Side-chain swaps in a minibinder against a bacterial HIRAN domain-containing protein

The target is a bacterial HIRAN domain-containing protein: MSGEGAGTSAGLATILSHGGSLGTLGGASLSIPMPFESKIVLYESMRIAGTTHVPGIDDLVASMPEDAMLSFVREPGNLADEWAIRVEHEGRKLGFVPADRNEVLARLMDGGKTVRGELLDREKLGNWWKLHMEVSLVD

The starting minibinder is: MSQKTIEKAIRVSREMAKEILTAPYEKIYELINAVEYMVDQVEDDEIQDKMIGFSFKAEMAAEKRDFSEETRKDLARRLNEIADELEKKR

Backbone model:
């Protein structure tokens, strides 16, 4: 029922020219930006792999807010792993979703779902940034 | 790392070592990206150091446009050494 209700009011082809297009029908310059109102946590905590070899990562991590939103970018052409998912903050690479946990997420993304991360903590261990994120499916 | 991830890294490293001997210049960046991806998945400092060394040398070769047979053989040797070390972790 809940999905039906949201779909009905927002699924209409006609929408007011402006308004609360919640998970709904805002245009490209959204009338109401309501990010993450409808999210399902898929992983409460997941390590970001591969943070050691990112150019400029110290400055990038220092610039991120406490709950930084992290974008996932599919790399289906990655020679090492067709399920590769790069993790970014504002277009800059942080690392990857761990390869032993990426296939389900990659399949969701390839099926048109939006999956995002949210930074949980950051800790520098020697030359390595240990970063953890919450991973969610968002409407 | 998982044994599945180790097995894939070995196979990919061997395949790349063969490919780099004859690959066109543009391919080198894809190989570098794949090795950097594998660094992300490995939890062994010595193997990571070898992977980083490969990436550094490959990037230098790309910047200098040095794709001589000698350079290609060195890069292939590095990839095979990475695979050899990964096999020890199986």
């Amino acid at each position: 029922m809940s999905g039906e209700g949201a779909g009905t009011s927002a699924g209409l082809a006609t929408i007011l020219s402006h308004g609360g297009s919640l998970g709904t029908l805002g245009g490209a310059s959204l009338s109401i930006p309501m990010p993450f109102e409808s999210k399902i946590v898929l992983y409460e905590s997941m390590r970001i792999a591969g943070t050691t070899h990112v150019p400029g990562i110290d400055d990038l991590v220092a610039s991120m807010p406490e709950d930084a939103m992290l974008s996932f970018v599919r790399e289906p052409g990655n020679l090492a792993d067709e399920w590769a998912i790069r993790v970014e903050h504002e277009g800059r690479k942080l690392g990857f979703v761990p390869a032993d946990r990426n296939e389900v997420l990659a399949r969701l993304m390839d099926g048109g779902k939006t999956v995002r991360g949210e930074l949980l903590d950051r800790e520098k261990l020697g030359n390595w940034w240990k970063l953890h994120m919450e991973v969610s499916l968002v409407d | 790392m998982s044994q599945k991830t180790i097995e894939k890294a070995i196979r990919v490293s061997r395949e790349m070592a063969k490919e780099i001997l004859t690959a066109p210049y543009e391919k080198i960046y894809e190989l570098i990206n794949a090795v950097e991806y594998m660094v992300d998945q490995v939890e062994d400092d010595e193997i990571q150091d070898k992977m980083i060394g490969f990436s550094f040398k490959a990037e230098m070769a790309a910047e200098k446009r040095d794709f001589s047979e000698e350079t290609r053989k060195d890069l292939a040797r590095r990839l095979n050494e990475i695979a050899d070390e990964l096999e020890k972790k199986r």

All structures here are predicted, and every binding outcome is inferred from them rather than measured.

The first mutant combines p.Ile20Val, p.Tyr37Phe and p.Ile52Ala. The binder's Ile20 has no stable contact, Ile52 rests against target His53, and Tyr37, on helix 2, nestles among target Ala80, Asp81, Ala84, Phe96 and Ala99 while hydrogen-bonding to Asp81 and Asn102. The swaps are predicted to diminish binding relative to the start. No reliable complex emerges, perhaps partly because phenylalanine lacks tyrosine's hydrogen-bonding hydroxyl.

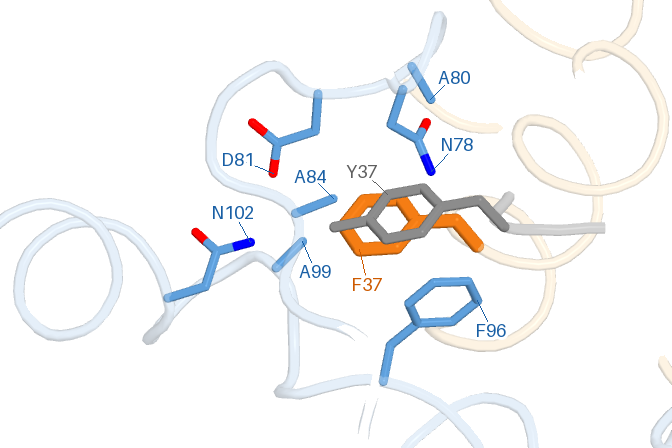
p.Tyr37Phe by target Asp81, Phe96 and Asn102, with the old side chain gray, the new orange and target residues blue. Here and below, any dashes link polar atoms that lie close in one sampled model; the discussion ignores those that don't recur across predictions.

Next, p.Ile52Tyr alone replaces the helix 3 isoleucine that meets target His53. Predicted binding is about the same, so the starting design stays. Tyrosine also lies against His53, and its ring apparently adds little.

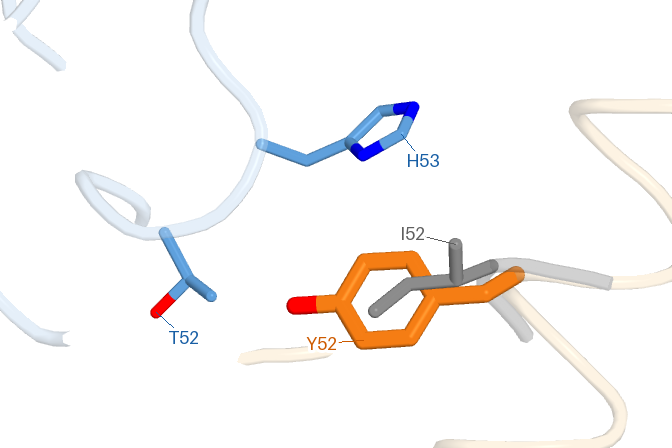
p.Ile52Tyr beside target Thr52 and His53.

The swaps p.Lys8Leu, p.Glu30Phe, p.Asn33Arg and p.Met38Leu alter residues that respectively form a salt bridge with target Asp81, touch Leu79, hydrogen-bond to Glu75 and touch Ala80. Binding is predicted to diminish sharply. The binder cannot be placed with confidence; losing the lysine's charge pair is one plausible cause.

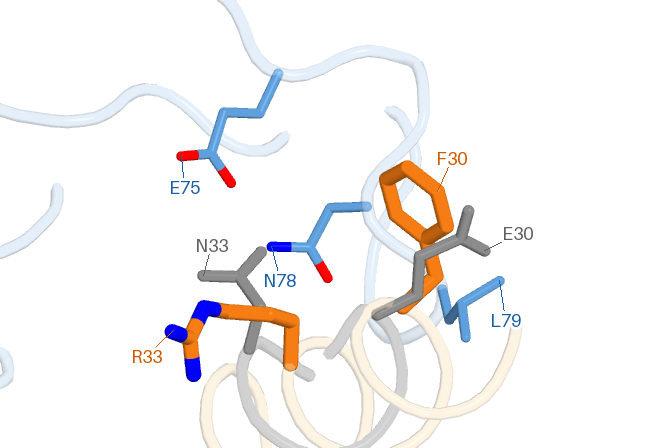
p.Asn33Arg and p.Glu30Phe, overlaid on the earlier pose, near target Glu75, Asn78 and Leu79.

With p.Asn33Glu, only the hydrogen-bond partner of target Glu75 changes. This is predicted to leave binding much as it was, and is not kept. Glu33 finds no lasting partner and binder Ile52 leaves target His53, but binder Asp40 and Glu43 engage target His53 and Arg47 respectively, which may compensate.

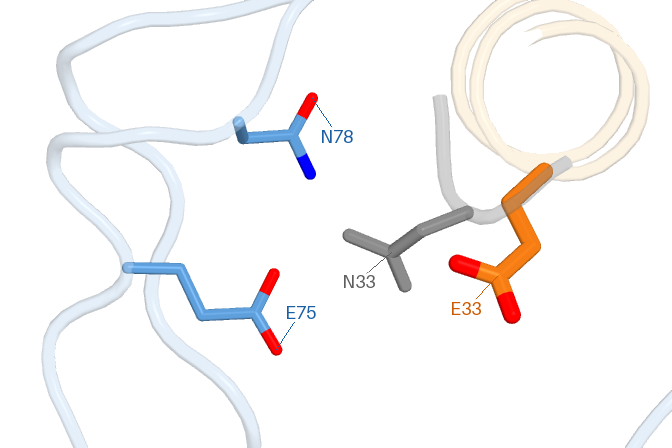
p.Asn33Glu near target Glu75 and Asn78.

Another mutant puts p.Glu30Arg, p.Tyr37Glu and p.Ile52Arg at the contacts with target Leu79, the Asp81 and Phe96 patch, and His53. It is predicted to diminish binding greatly. There is no dependable pose, but Glu37 would replace an aromatic ring with a negative charge beside target Asp81, probably a poor match.

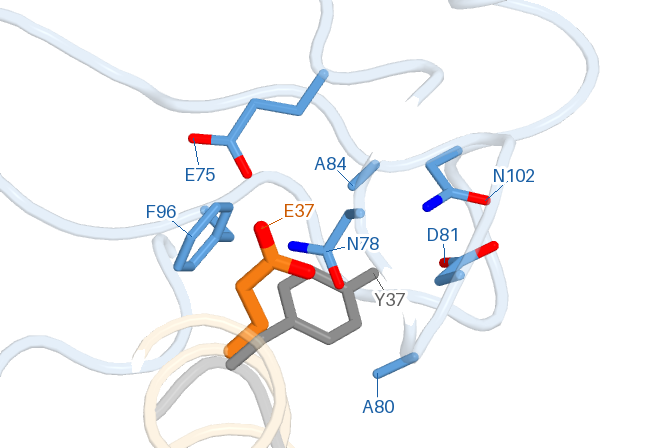
p.Tyr37Glu, overlaid on the earlier pose, near target Asp81, Phe96 and Asn102.

Along helix 2, p.Glu30Thr, p.Tyr37Met and p.Val39His change the neighbor of target Leu79, the same tyrosine, and a valine with no regular target contact. Predicted binding diminishes steeply. The docking is uncertain; methionine may fill the tyrosine's site poorly, or histidine may disturb the binder's own packing.

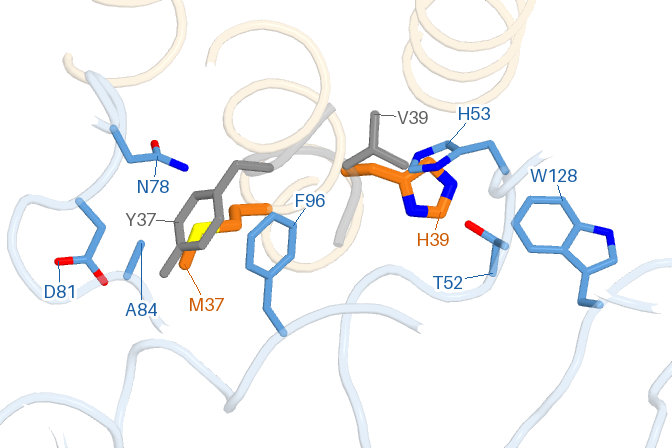
p.Tyr37Met and p.Val39His with target His53, Asp81, Phe96 and Trp128.

The next mutant carries p.Ser2Glu, p.Glu36Trp, p.Gln48Glu and p.Ile52Gln. Beforehand, Ser2 grazes target Asp100, Glu36 grazes target Lys93, Gln48 has no steady partner and Ile52 meets target His53. The set is predicted to boost binding, making this the best design so far. Trp36 takes over the His53 contact from position 52, while binder Gln41 reaches target Ala49 and binder Glu43 pairs with target Arg47. A broad indole against the histidine ring is a likely contributor, though it is never tested alone.

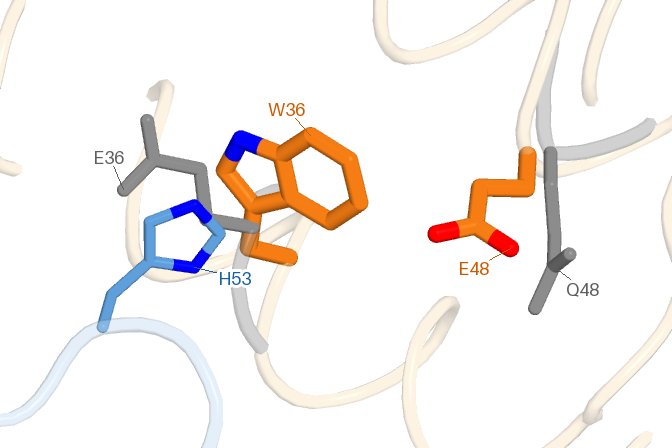
p.Glu36Trp and p.Gln48Glu with target His53, the old binder overlaid on the new pose.

On that background come p.Glu2Phe, p.Lys8Thr, p.Arg11Asn and p.Asp40Ala. Glu2 skims target Asp100, Lys8 bonds to target Asp81 and the Ala99 backbone, Arg11 has no stable contact, and Asp40 brushes target Gly50, Thr52 and His53. Together they are predicted to diminish binding. No trustworthy pose results, possibly because threonine has neither the reach nor the charge of Lys8.

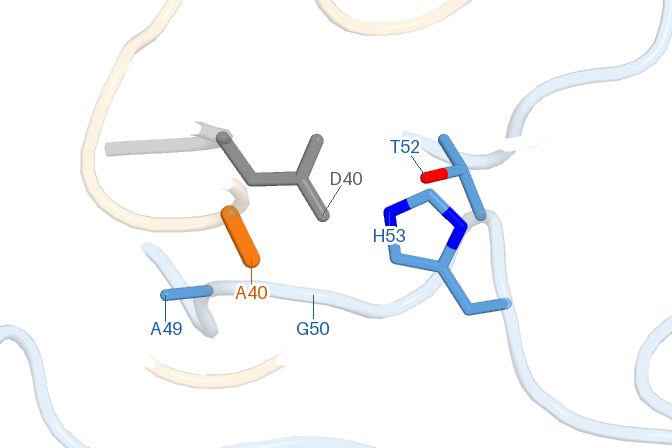
p.Asp40Ala near target Gly50, Thr52 and His53.

With p.Val12Ala, p.Ala34Val and p.Glu43Arg, the affected contacts are Val12 on target Ala80, Ala34 on target Leu79 and Ala80, and the Glu43 salt bridge to target Arg47. These swaps are predicted to diminish binding severely. The complex is poorly defined, but valine could crowd the target loop, and arginine could repel Arg47.

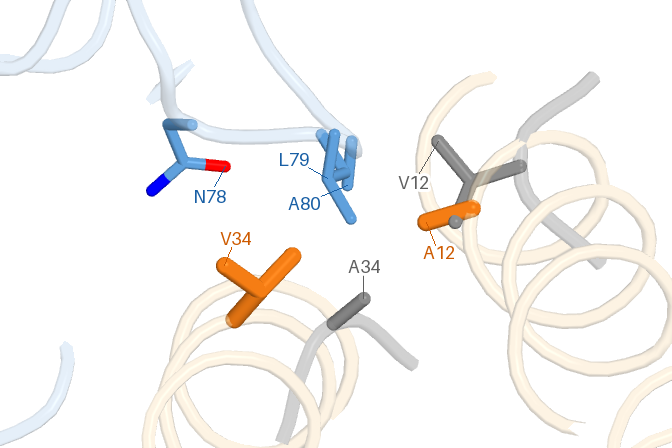
p.Ala34Val and p.Val12Ala by target Asn78, Leu79 and Ala80.

Next come p.Glu2Asp, p.Arg11His, p.Val12Leu and p.Tyr37Phe. Glu2 lies at the edge of target Asp100, Arg11 is unengaged, Val12 meets target Ala80, and Tyr37 fills its hydrogen-bonded patch. Binding is expected to diminish greatly. No pose is convincing; the missing hydroxyl is again a suspect, as is extra bulk at position 12.

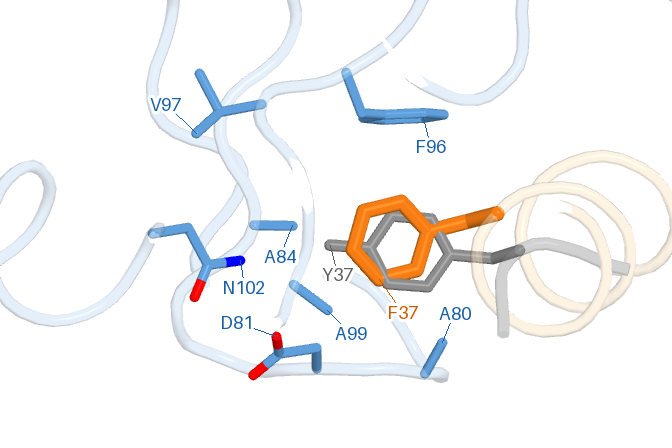
p.Tyr37Phe among target Asp81, Phe96, Ala99 and Asn102.

The single swap p.Glu2Ser restores the starting residue where glutamate only skims target Asp100. It is predicted to boost binding and is carried forward. Ser2 now sits against Asp100 and hydrogen-bonds to it, and binder Glu30 regains target Leu79. A small hydroxyl donor presumably suits the aspartate better than another acid does.

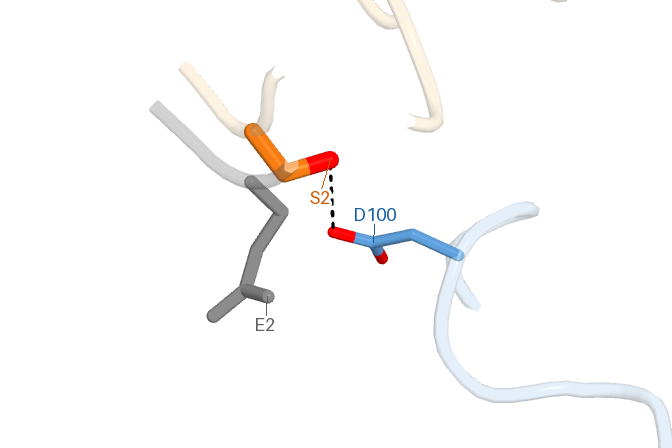
p.Glu2Ser beside target Asp100.

On helix 3, p.Glu59Thr changes a residue with no persistent target contact. Predicted binding holds about level, and the swap is left behind. Threonine also has no partner, which probably explains the indifference.

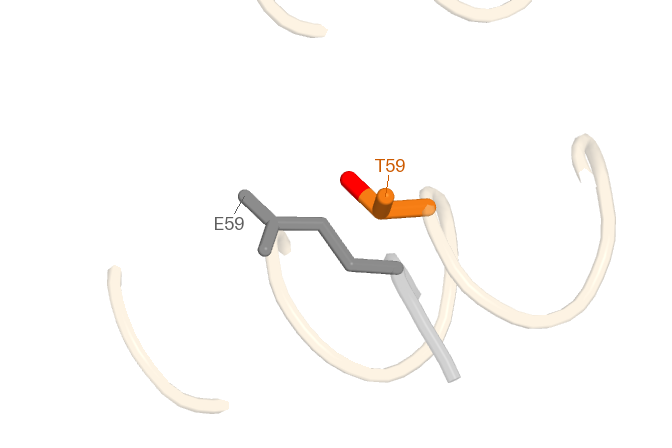
p.Glu59Thr, with no target residue close enough to draw.

On helix 1, p.Met16Gly likewise changes a residue with no persistent target contact. This mutant is predicted to diminish binding. Glycine makes no contact either, so the interface offers no explanation; it may loosen the helix or the binder's core.

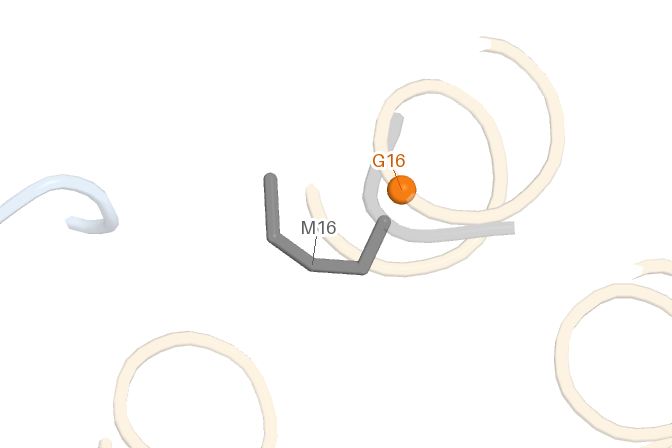
p.Met16Gly, with no target residue in drawing range.

The following mutant joins p.Lys4Tyr, p.Tyr29Asp and p.Asn33Glu. Lys4 lies against target Asp100, while neither Tyr29 nor Asn33 has a steady contact in the best design so far. The combination is predicted to boost binding greatly, and all three swaps are kept. Tyr4 covers target Ala99 and Asp100, Glu33 hydrogen-bonds to target His53, and Asp29 stays unengaged. Binder Asp40 shifts its hydrogen bonding from target His53 to Thr52, and binder Asp45 bonds to target Trp128, although binder Lys8 and Gln41 give up some contact with target Ala99. Since p.Asn33Glu was neutral earlier, any benefit from it probably depends on the other changes.

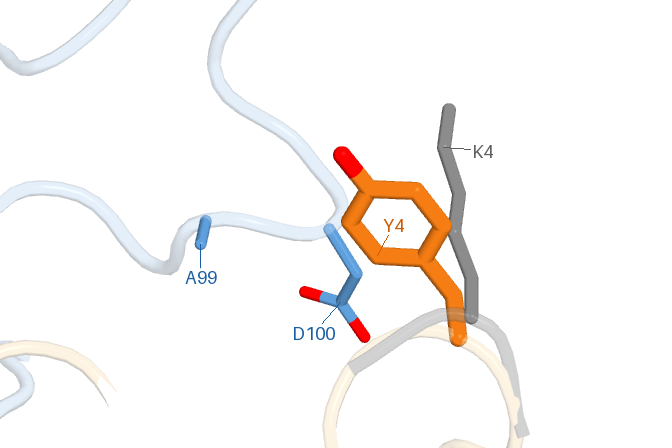
p.Lys4Tyr beside target Ala99 and Asp100.

From there, p.Glu30Lys, p.Ala34Ser and p.Glu43Gln alter two residues facing the target's Leu79 loop and the glutamate that engages target Arg47 and Trp128. They are predicted to diminish binding strongly. Lys30 still meets Leu79, but Ser34 only grazes the loop, and Gln43 keeps Trp128 without the Arg47 salt bridge. Binder Lys8 also loses its bridge to target Asp81. Lost charge pairs and a looser fit probably both matter.

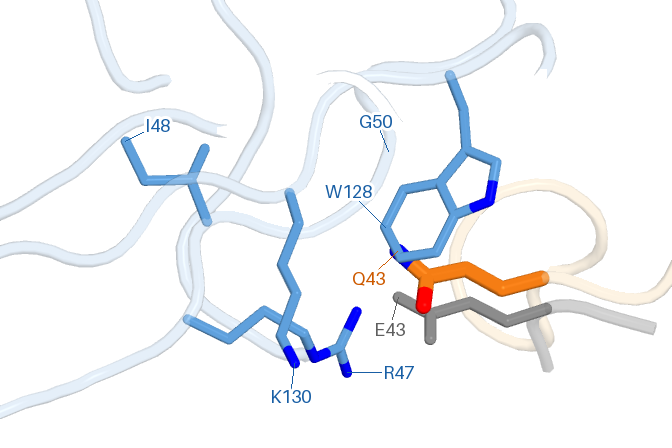
p.Glu43Gln near target Arg47, Trp128 and Lys130.

The swaps p.Tyr4Glu, p.Ala34Gly and p.Trp36Asp replace side chains lying against target Ala99 and Asp100, Leu79 and Ala80, and His53, respectively. Modelled binding diminishes sharply. Glu4 retains only the like-charged Asp100, Gly34 hardly reaches the target, and Asp36 hydrogen-bonds to His53. Binder Lys8, Tyr37 and Asp40 lose contacts too, suggesting that removing nonpolar surface unsettles the wider interface.

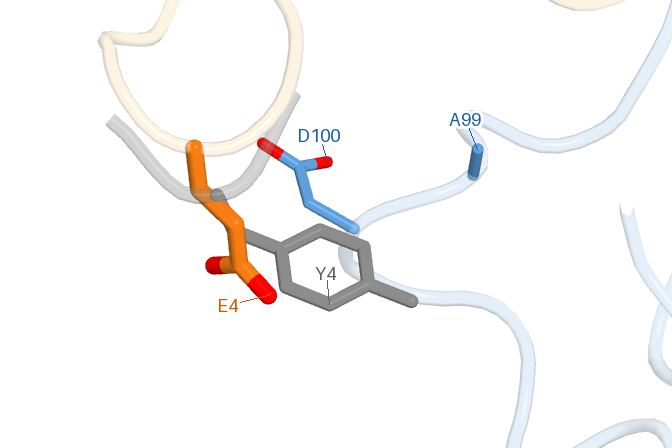
p.Tyr4Glu beside target Ala99 and Asp100.

The overall best design carries p.Lys4Tyr, p.Tyr29Asp, p.Asn33Glu, p.Glu36Trp, p.Gln48Glu and p.Ile52Gln. Together these are predicted to boost binding greatly over the start, with a confidently modelled interface. Its sequence is: MSQYTIEKAIRVSREMAKEILTAPYEKIDELIEAVWYMVDQVEDDEIEDKMQGFSFKAEMAAEKRDFSEETRKDLARRLNEIADELEKKR

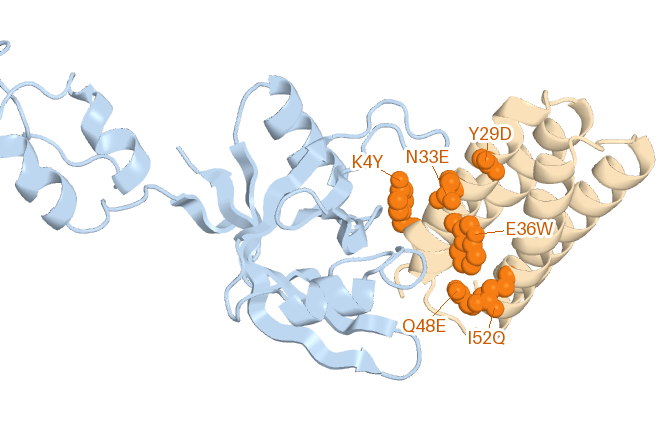
The final complex, with the target pale blue, the binder pale orange and side chains that differ from the start as orange spheres.

The predictions favor a binder that lays helix 2 across the target's loops, with tyrosine at 37 against target Phe96 and hydrogen-bonded to Asp81. Every mutant replacing it fares worse, although always alongside other swaps. Compact nonpolar residues, alanine at 34 and valine at 12, suit the target's Leu79 and Ala80 loop. Aromatics at 4 and 36 cover target Ala99 and His53, respectively.

Around these, the models favor matched polar partners: Lys8 for target Asp81, Glu43 for target Arg47, and acids at 33, 40 and 45 for target His53, Thr52 and Trp128. Serine over glutamate at 2, facing target Asp100, is the one gain isolated by a single swap. Positions 52 and 59 appear more tolerant. The predictions argue against acids facing the target's aspartates, breaking the salt bridges, changing the size or polarity of Ala34, and putting glycine at 16, even though that position lies off the interface.